# Mutations in a minibinder against a Leptospira protein

The target is the polymerase beta nucleotidyltransferase domain-containing protein from Leptospira.

Target sequence: MKIETKKELIEELTKIKPILNNDFGVLKIGIFGSFAKDTVNSNSDVDLLVEMKSPDFDSFVGLKIFLENLFERNVDLVRKRNQIKPSFLNRIQKDIINV

Starting binder sequence: HLSPAEIAQAERERGIMAELVRRIIEVLKELGGDKVKAKRKILQIIREQKRESAAAGYSEVVRFAERLIKAVKRSTSMKHLQRFMERLLDEILD

The two are predicted to dock like this:
């Protein structure tokens, strides 16, 4: 189903967290961008910050595909890592919703 | 524990995956305004690398290529695909 609201996104992510952990190694997931700010329109991306166990490039690609199929929207997937730019974290931090 | 030979193969495969993603980014920079042409060229590049890597026994590159094909086929925005590929390259080089 196409995800259209912050509430729907939170509910669906919460429901699938075990799958995300088991199949893709996701440890933590946060919503940022228009969904976090409640400024969603029909063209909005789902913007997600994820923590994953061990670098696994195959799982990173697979996670994007899985979520885009499920949400029927483009997913902008960012993995939290030590090299992430502080300016990016500062920009999203006050709006991020940890699920 | 990985042996020195296993570490060397993992590093070779990582280098191949990074170079594949770099080539995709270059196509997107050059042809991103032409979605059909960009996707066709990108899929050609990935499939060629998949065949070469299968012949060489580089199973991690083969699996990676298979997932990239799926991501490219479903992409509707070349700008989003480019952003994803740039982030993926950072992941590989980390």
């Amino acid at each position: 189903m196409k995800i259209e609201t912050k509430k729907e996104l939170i509910e669906e992510l919460t429901k699938i967290k075990p799958i995300l952990n088991n199949d893709f190694g996701v440890l933590k997931i946060g919503i940022f961008g228009s969904f976090a700010k409640d400024t969603v329109n029909s063209n909005s991306d789902v913007d997600l910050l994820v923590e994953m166990k061990s670098p696994d490039f195959d799982s990173f690609v697979g996670l994007k595909i899985f979520l885009e199929n499920l949400f029927e929207r483009n997913v902008d997937l960012v993995r939290k890592r030590n090299q992430i730019k502080p300016s990016f974290l500062n920009r999203i931090q006050k709006d991020i919703i940890n699920v | 524990h990985l042996s020195p030979a296993e570490i060397a193969q993992a590093e070779r495969e990582r280098g191949i995956m990074a170079e594949l993603v770099r080539r995709i980014i270059e196509v997107l920079k050059e042809l991103g305004g032409d979605k059909v042409k960009a996707k066709r060229k990108i899929l050609q590049i990935i499939r060629e690398q998949k065949r070469e890597s299968a012949a060489a026994g580089y199973s991690e590159v083969v699996r990676f290529a298979e997932r990239l094909i799926k991501a490219v086929k479903r992409s509707t925005s070349m700008k989003h695909l480019q952003r994803f590929m740039e982030r993926l390259l950072d992941e590989i080089l980390d």

All structures and binding changes described here are computed predictions rather than experimental observations.

## E91->N

What happens when binder E91, which touches target F57 and F60 and forms salt bridges with R79 and R81, becomes asparagine?

This helix 4 mutation is predicted to be very helpful, and the variant becomes the template, the best design so far and the base for further mutations. N91 keeps contact with target F57 and R79 without either salt bridge, so a shorter, neutral side chain may fit better here.

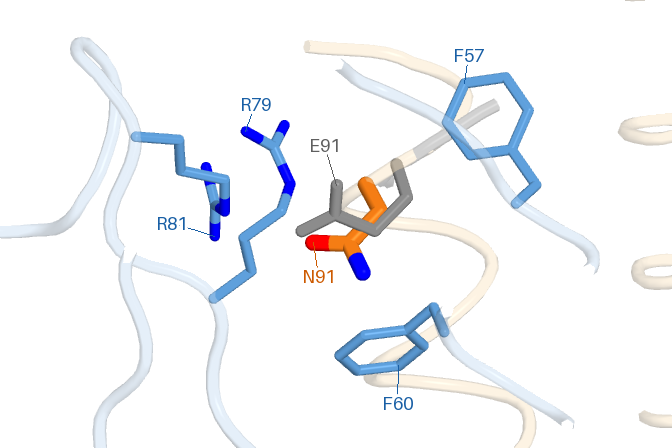
E91->N, with the old side chain gray, the new one orange and target F57, F60, R79 and R81 blue. These views use one predicted model apiece and draw its polar contacts as dashes; the text follows the consensus of the predictions, so the two can differ.

## L68->H and R87->L

Binder L68 on helix 3 rests on target V61, while R87 on helix 4 pairs with target D76 and touches V78. How do histidine and leucine fare in their places?

Together they are predicted to be severely damaging, and the template stays. The variant cannot be placed reliably on the target, though one plausible cause is polar histidine meeting a hydrophobic surface.

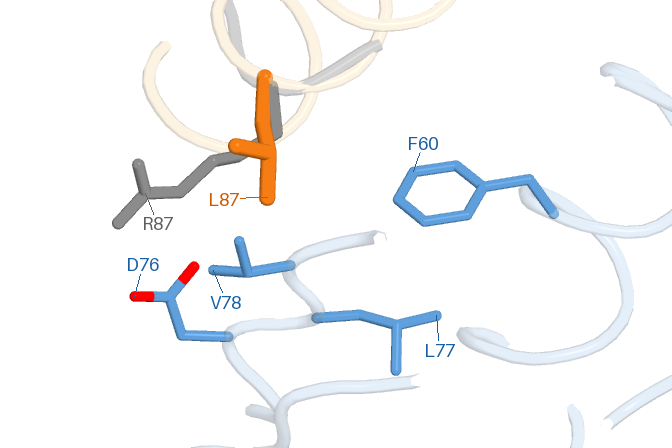
R87->L, overlaid on the template's pose, beside target F60, D76, L77 and V78.

## A71->L

What comes of placing leucine at binder A71, which touches target I65 from helix 3?

The mutation is predicted to be advantageous and joins the template. L71 reaches target V61 and K64 as well as I65, probably burying hydrophobic surface that alanine leaves uncovered.

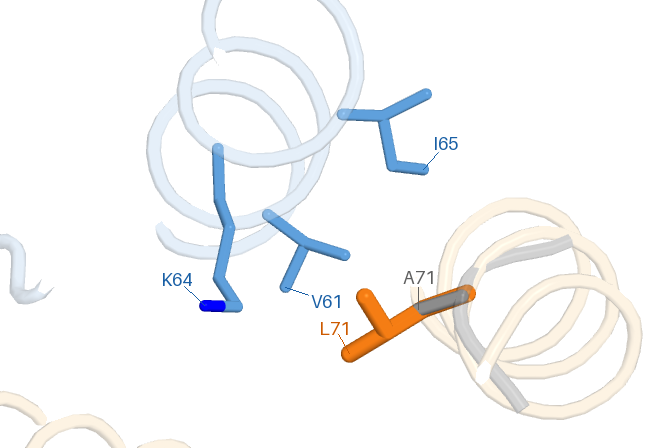
A71->L beside target V61, K64 and I65.

## R74->W and L88->Y

Binder R74 on helix 3 touches target I65, pairs with E68 and hydrogen-bonds to N69; binder L88 on helix 4 meets target V61. What if both become aromatic?

The pair is predicted to be very harmful and is dropped. No dependable bound structure emerges, so crowding by the larger rings is only a guess.

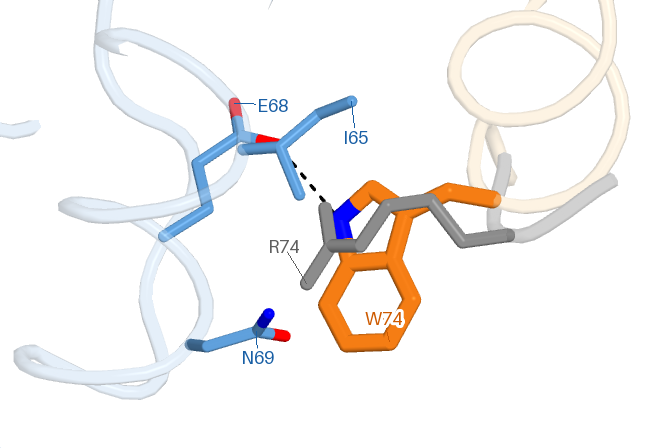
R74->W with target I65, E68 and N69.

## D90->N

How does asparagine compare with binder D90, which lies against target R81 in a salt bridge from helix 4?

It is predicted to be highly damaging, so D90 stays. N90 only grazes target R81, and binder N91 loses target F57. Loosening the hold on R81 may unsettle this end of the helix.

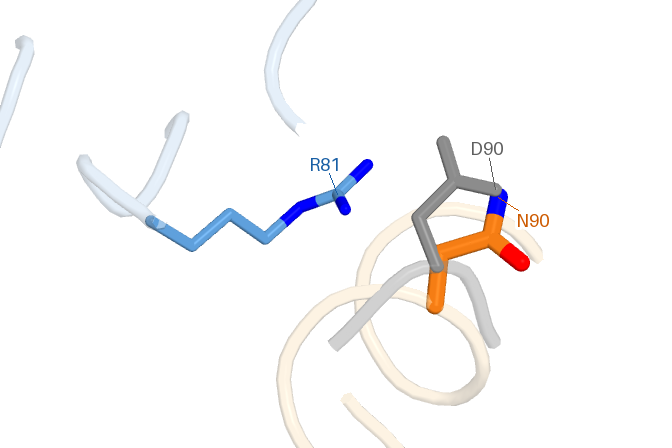
D90->N next to target R81.

## R87->H and N91->D

What follows when histidine replaces binder R87, partner of target D76 and V78, and aspartate replaces binder N91, which touches target F57, F60 and R79?

The combination is predicted to be harmful and is not kept. H87 retains only target V78. D91 gains a salt bridge with target R79 as binder D94 loses its own, so the added charge may bring little. Neither mutation can be blamed alone.

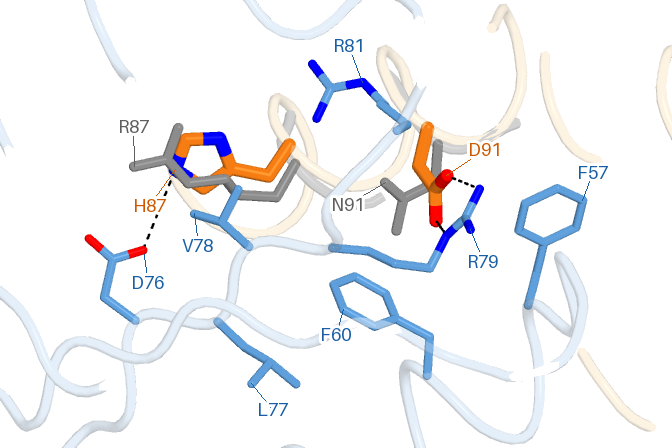
R87->H and N91->D among target F57, F60, D76, V78, R79 and R81.

## R14->G and R74->G

Binder R14 on helix 1 leans on target F57, and binder R74 meets target I65, E68 and N69. What does glycine at both positions do?

The predicted effect is very harmful, leaving the template unchanged. G14 scarcely reaches target F57, and G74 has no lasting contact. Lost packing and glycine's tendency to destabilize helices could both contribute.

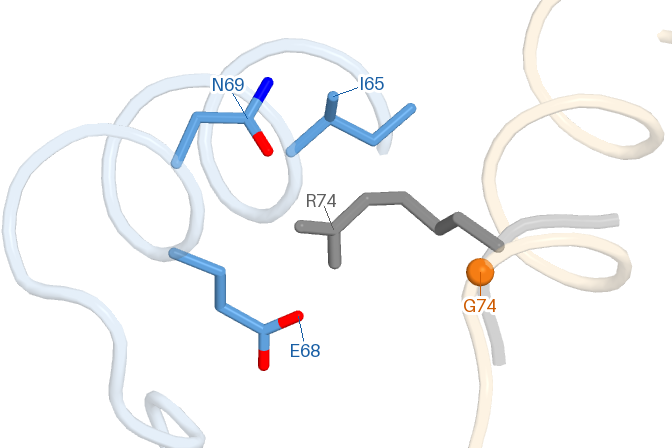
R74->G opposite target I65, E68 and N69.

## R67->I and R87->L

On helix 3, binder R67 pairs with target D58 and touches V61 and G62; binder R87 engages target D76 and V78. What if both turn hydrophobic?

This is predicted to be tolerated, with no gain, so the template stands. Both salt bridges go, but I67 adds target I65 and L87 keeps target V78, so packing may compensate. This points toward L68->H as the likelier problem in the earlier pair.

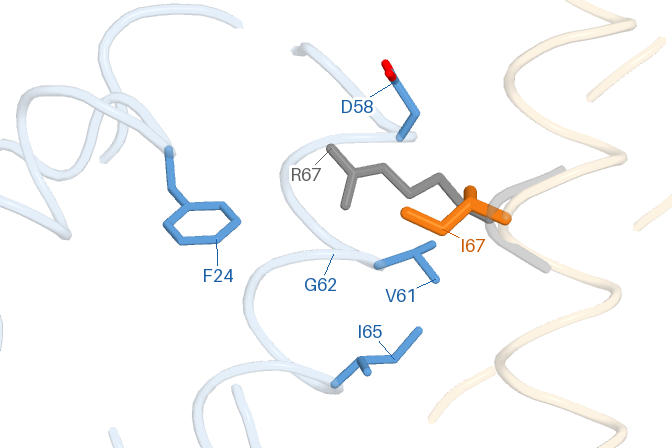
R67->I near target D58, V61, G62 and I65.

## H80->N and L93->P

In helix 4, binder H80 contacts target N74, and binder L93 just brushes target Q83. How do asparagine and proline compare?

They are predicted to be strongly damaging and are discarded. N80 hardly reaches target N74, and P93 makes no stable contact. Proline may distort the helix end, where neighbouring contacts are lost, but its effect is not isolated.

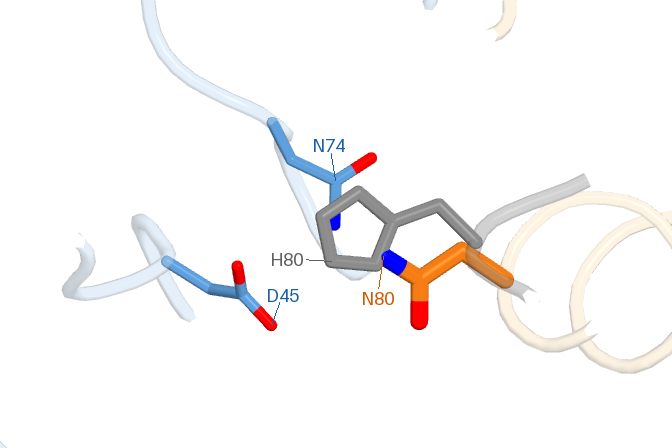
H80->N with target D45 and N74.

## R74->Q

What if glutamine alone replaces binder R74, the partner of target I65, E68 and N69?

The swap is predicted to be harmless but no improvement, and R74 remains. Q74 only skims those residues, suggesting that arginine's salt bridge and hydrogen bond are dispensable.

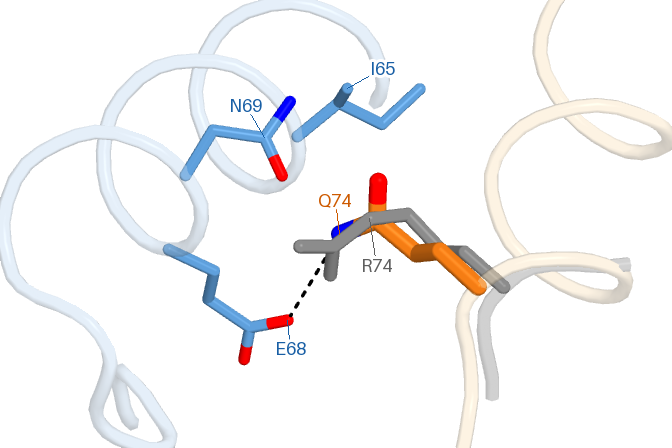
R74->Q facing target I65, E68 and N69.

## R74->I and N91->H

How does the binder fare with isoleucine for R74, beside target I65, E68 and N69, and histidine for its N91, beside target F57, F60 and R79?

These mutations are predicted to be very harmful together, and neither is kept. I74 touches only target I65, while H91 adds target P55 and a hydrogen bond to R79. Since R74's polar contacts seem dispensable, histidine's bulk is a suspect, though the contacts do not explain the loss.

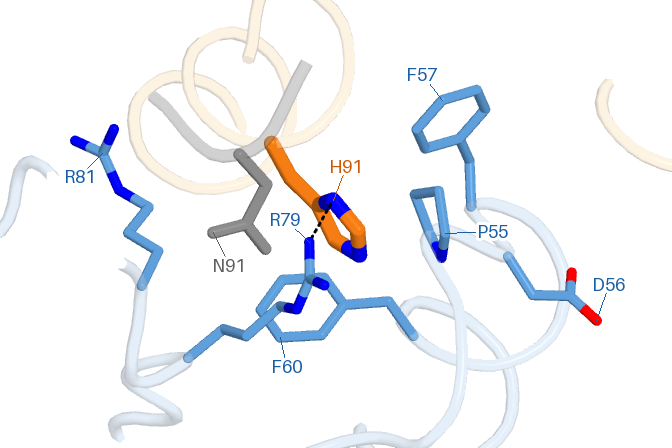
N91->H amid target P55, F57, F60 and R79.

## F64->L and R67->A

In helix 3, binder F64 sits on target F57, and binder R67 spans target D58, V61 and G62. What happens when both shrink?

The pair is predicted to be helpful and enters the template. L64 keeps target F57, A67 keeps target D58 and V61 without the salt bridge, and binder L88 now reaches F57. Smaller side chains may let the helices settle closer, although the credit cannot be divided.

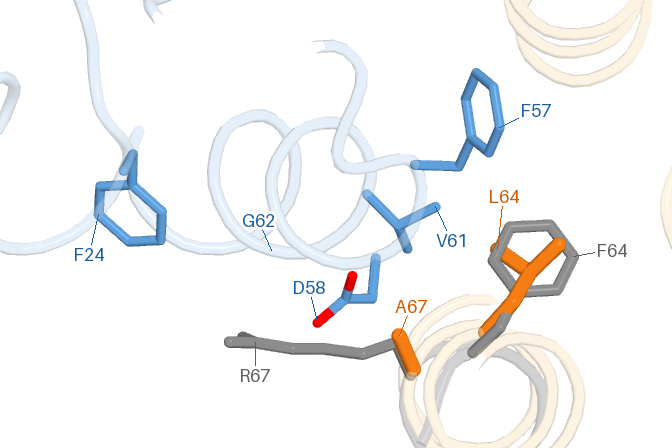
F64->L and R67->A beside target F57, D58, V61 and G62.

## L88->V and D90->Y

Binder L88 touches target F57 and V61, and binder D90 pairs with target R81. What do valine and tyrosine change?

They are predicted to be tolerated without benefit, so the template holds. V88 shifts to target F60, and Y90 lies against target R81. Considered alongside D90->N, this suggests that contact with R81 matters more than negative charge.

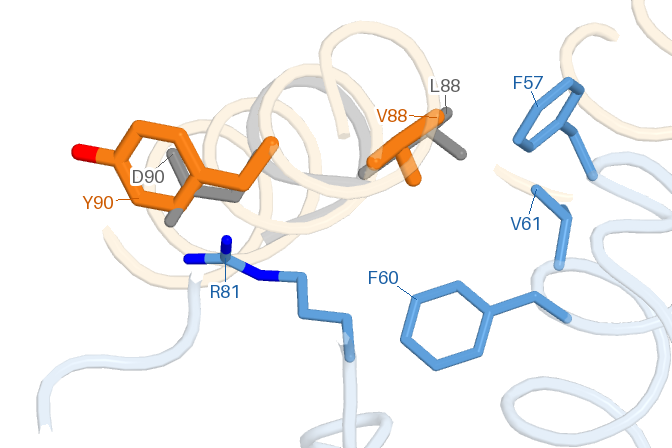
L88->V and D90->Y with target F57, F60, V61 and R81.

## R87->W

What about tryptophan for binder R87, which now touches target F60 and V78 and pairs with D76?

This mutation is predicted to be severely damaging and is left out. W87 keeps only target V78, and binder D94 loses its hydrogen bonds to the target backbone at N82 and Q83. Because leucine is tolerated in one pairing, bulk seems a likelier cause than lost charge.

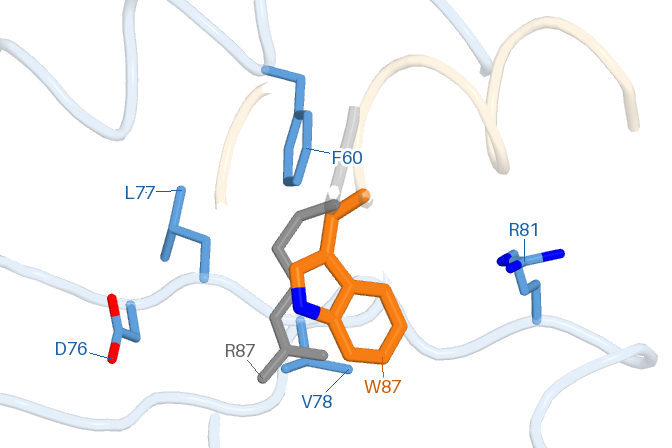
R87->W near target F60, D76, V78 and R81.

## R83->Y

Binder R83 on helix 4 also forms a salt bridge with target D76. How does tyrosine do there?

It is predicted to be harmless, though no better, and is not adopted. Y83 has no persistent target contact, which suggests that this bridge contributes little.

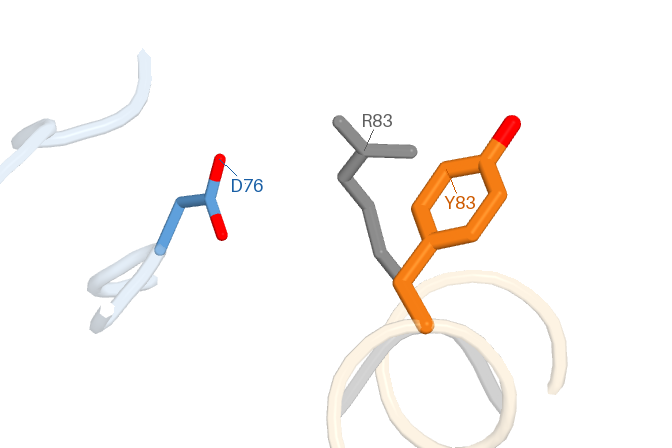
R83->Y and target D76.

## R63->D and K70->R

On helix 3, binder R63 pairs with target D58, and binder K70 grazes target I65. What results from aspartate and arginine in their places?

The predicted effect is neutral, and the template is retained. D63 still touches target D58 despite their like charges, and R70 remains marginal. Surrounding water may soften the repulsion.

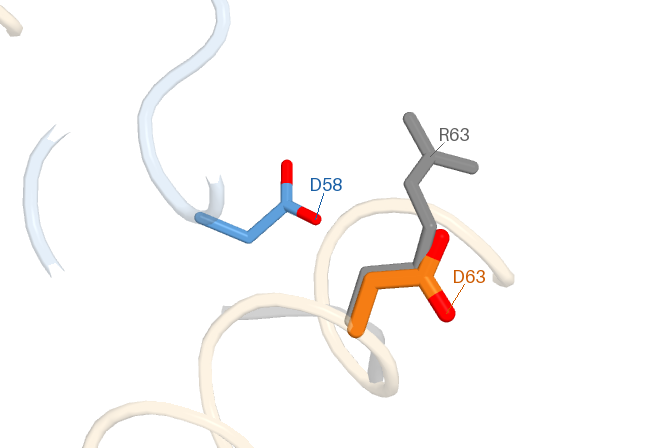
R63->D beside target D58.

## R14->M and R83->N

What if binder R14, resting on target F57, becomes methionine, while binder R83, paired with target D76, becomes asparagine?

The two are predicted to be tolerated, without displacing the template. M14 still covers target F57, probably standing in for arginine's nonpolar stem, and N83 hydrogen-bonds to target D76.

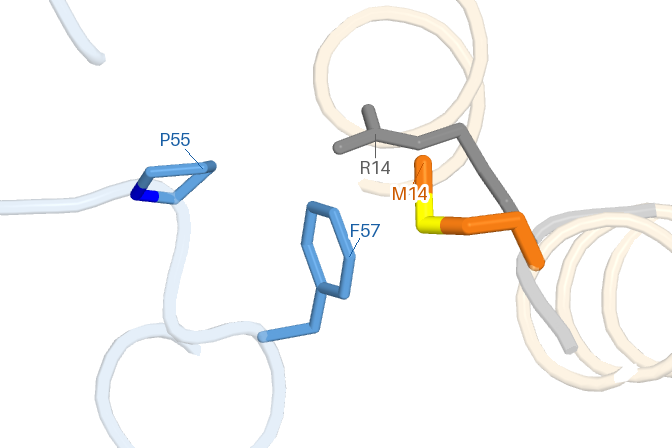
R14->M with target P55 and F57.

## What this target wants from a binder

The best design carries E91->N, A71->L, F64->L and R67->A, and is predicted to bind far better than the start.

Final sequence: HLSPAEIAQAERERGIMAELVRRIIEVLKELGGDKVKAKRKILQIIREQKRESAAAGYSEVVRLAEALIKLVKRSTSMKHLQRFMERLLDNILD

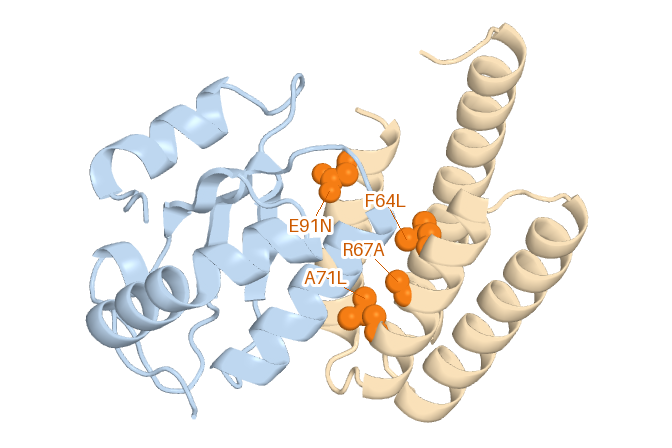
The final complex, with the target pale blue, the binder pale orange and side chains that differ from the start as orange spheres.

The predictions favor nonpolar cover for target F57, F60, V61 and I65, supplied by binder L64, L68, L71, F84, L88 and I92, along with a long side chain at 14. Leucine is preferred to alanine at 71, and the smaller L64 and A67 are favored as a pair.

Near target R79 and R81, they favor compact, neutral asparagine at binder position 91 and a residue at 90 that stays against R81. Salt bridges from binder positions 63, 67, 74, 83 and 87 appear replaceable.

The predictions argue against asparagine at 90, tryptophan at 87 and glutamate at 91. Less certainly, because these come only from paired mutations, they also discourage histidine at 68 or 91, tyrosine at 88, and glycine or proline within the helices.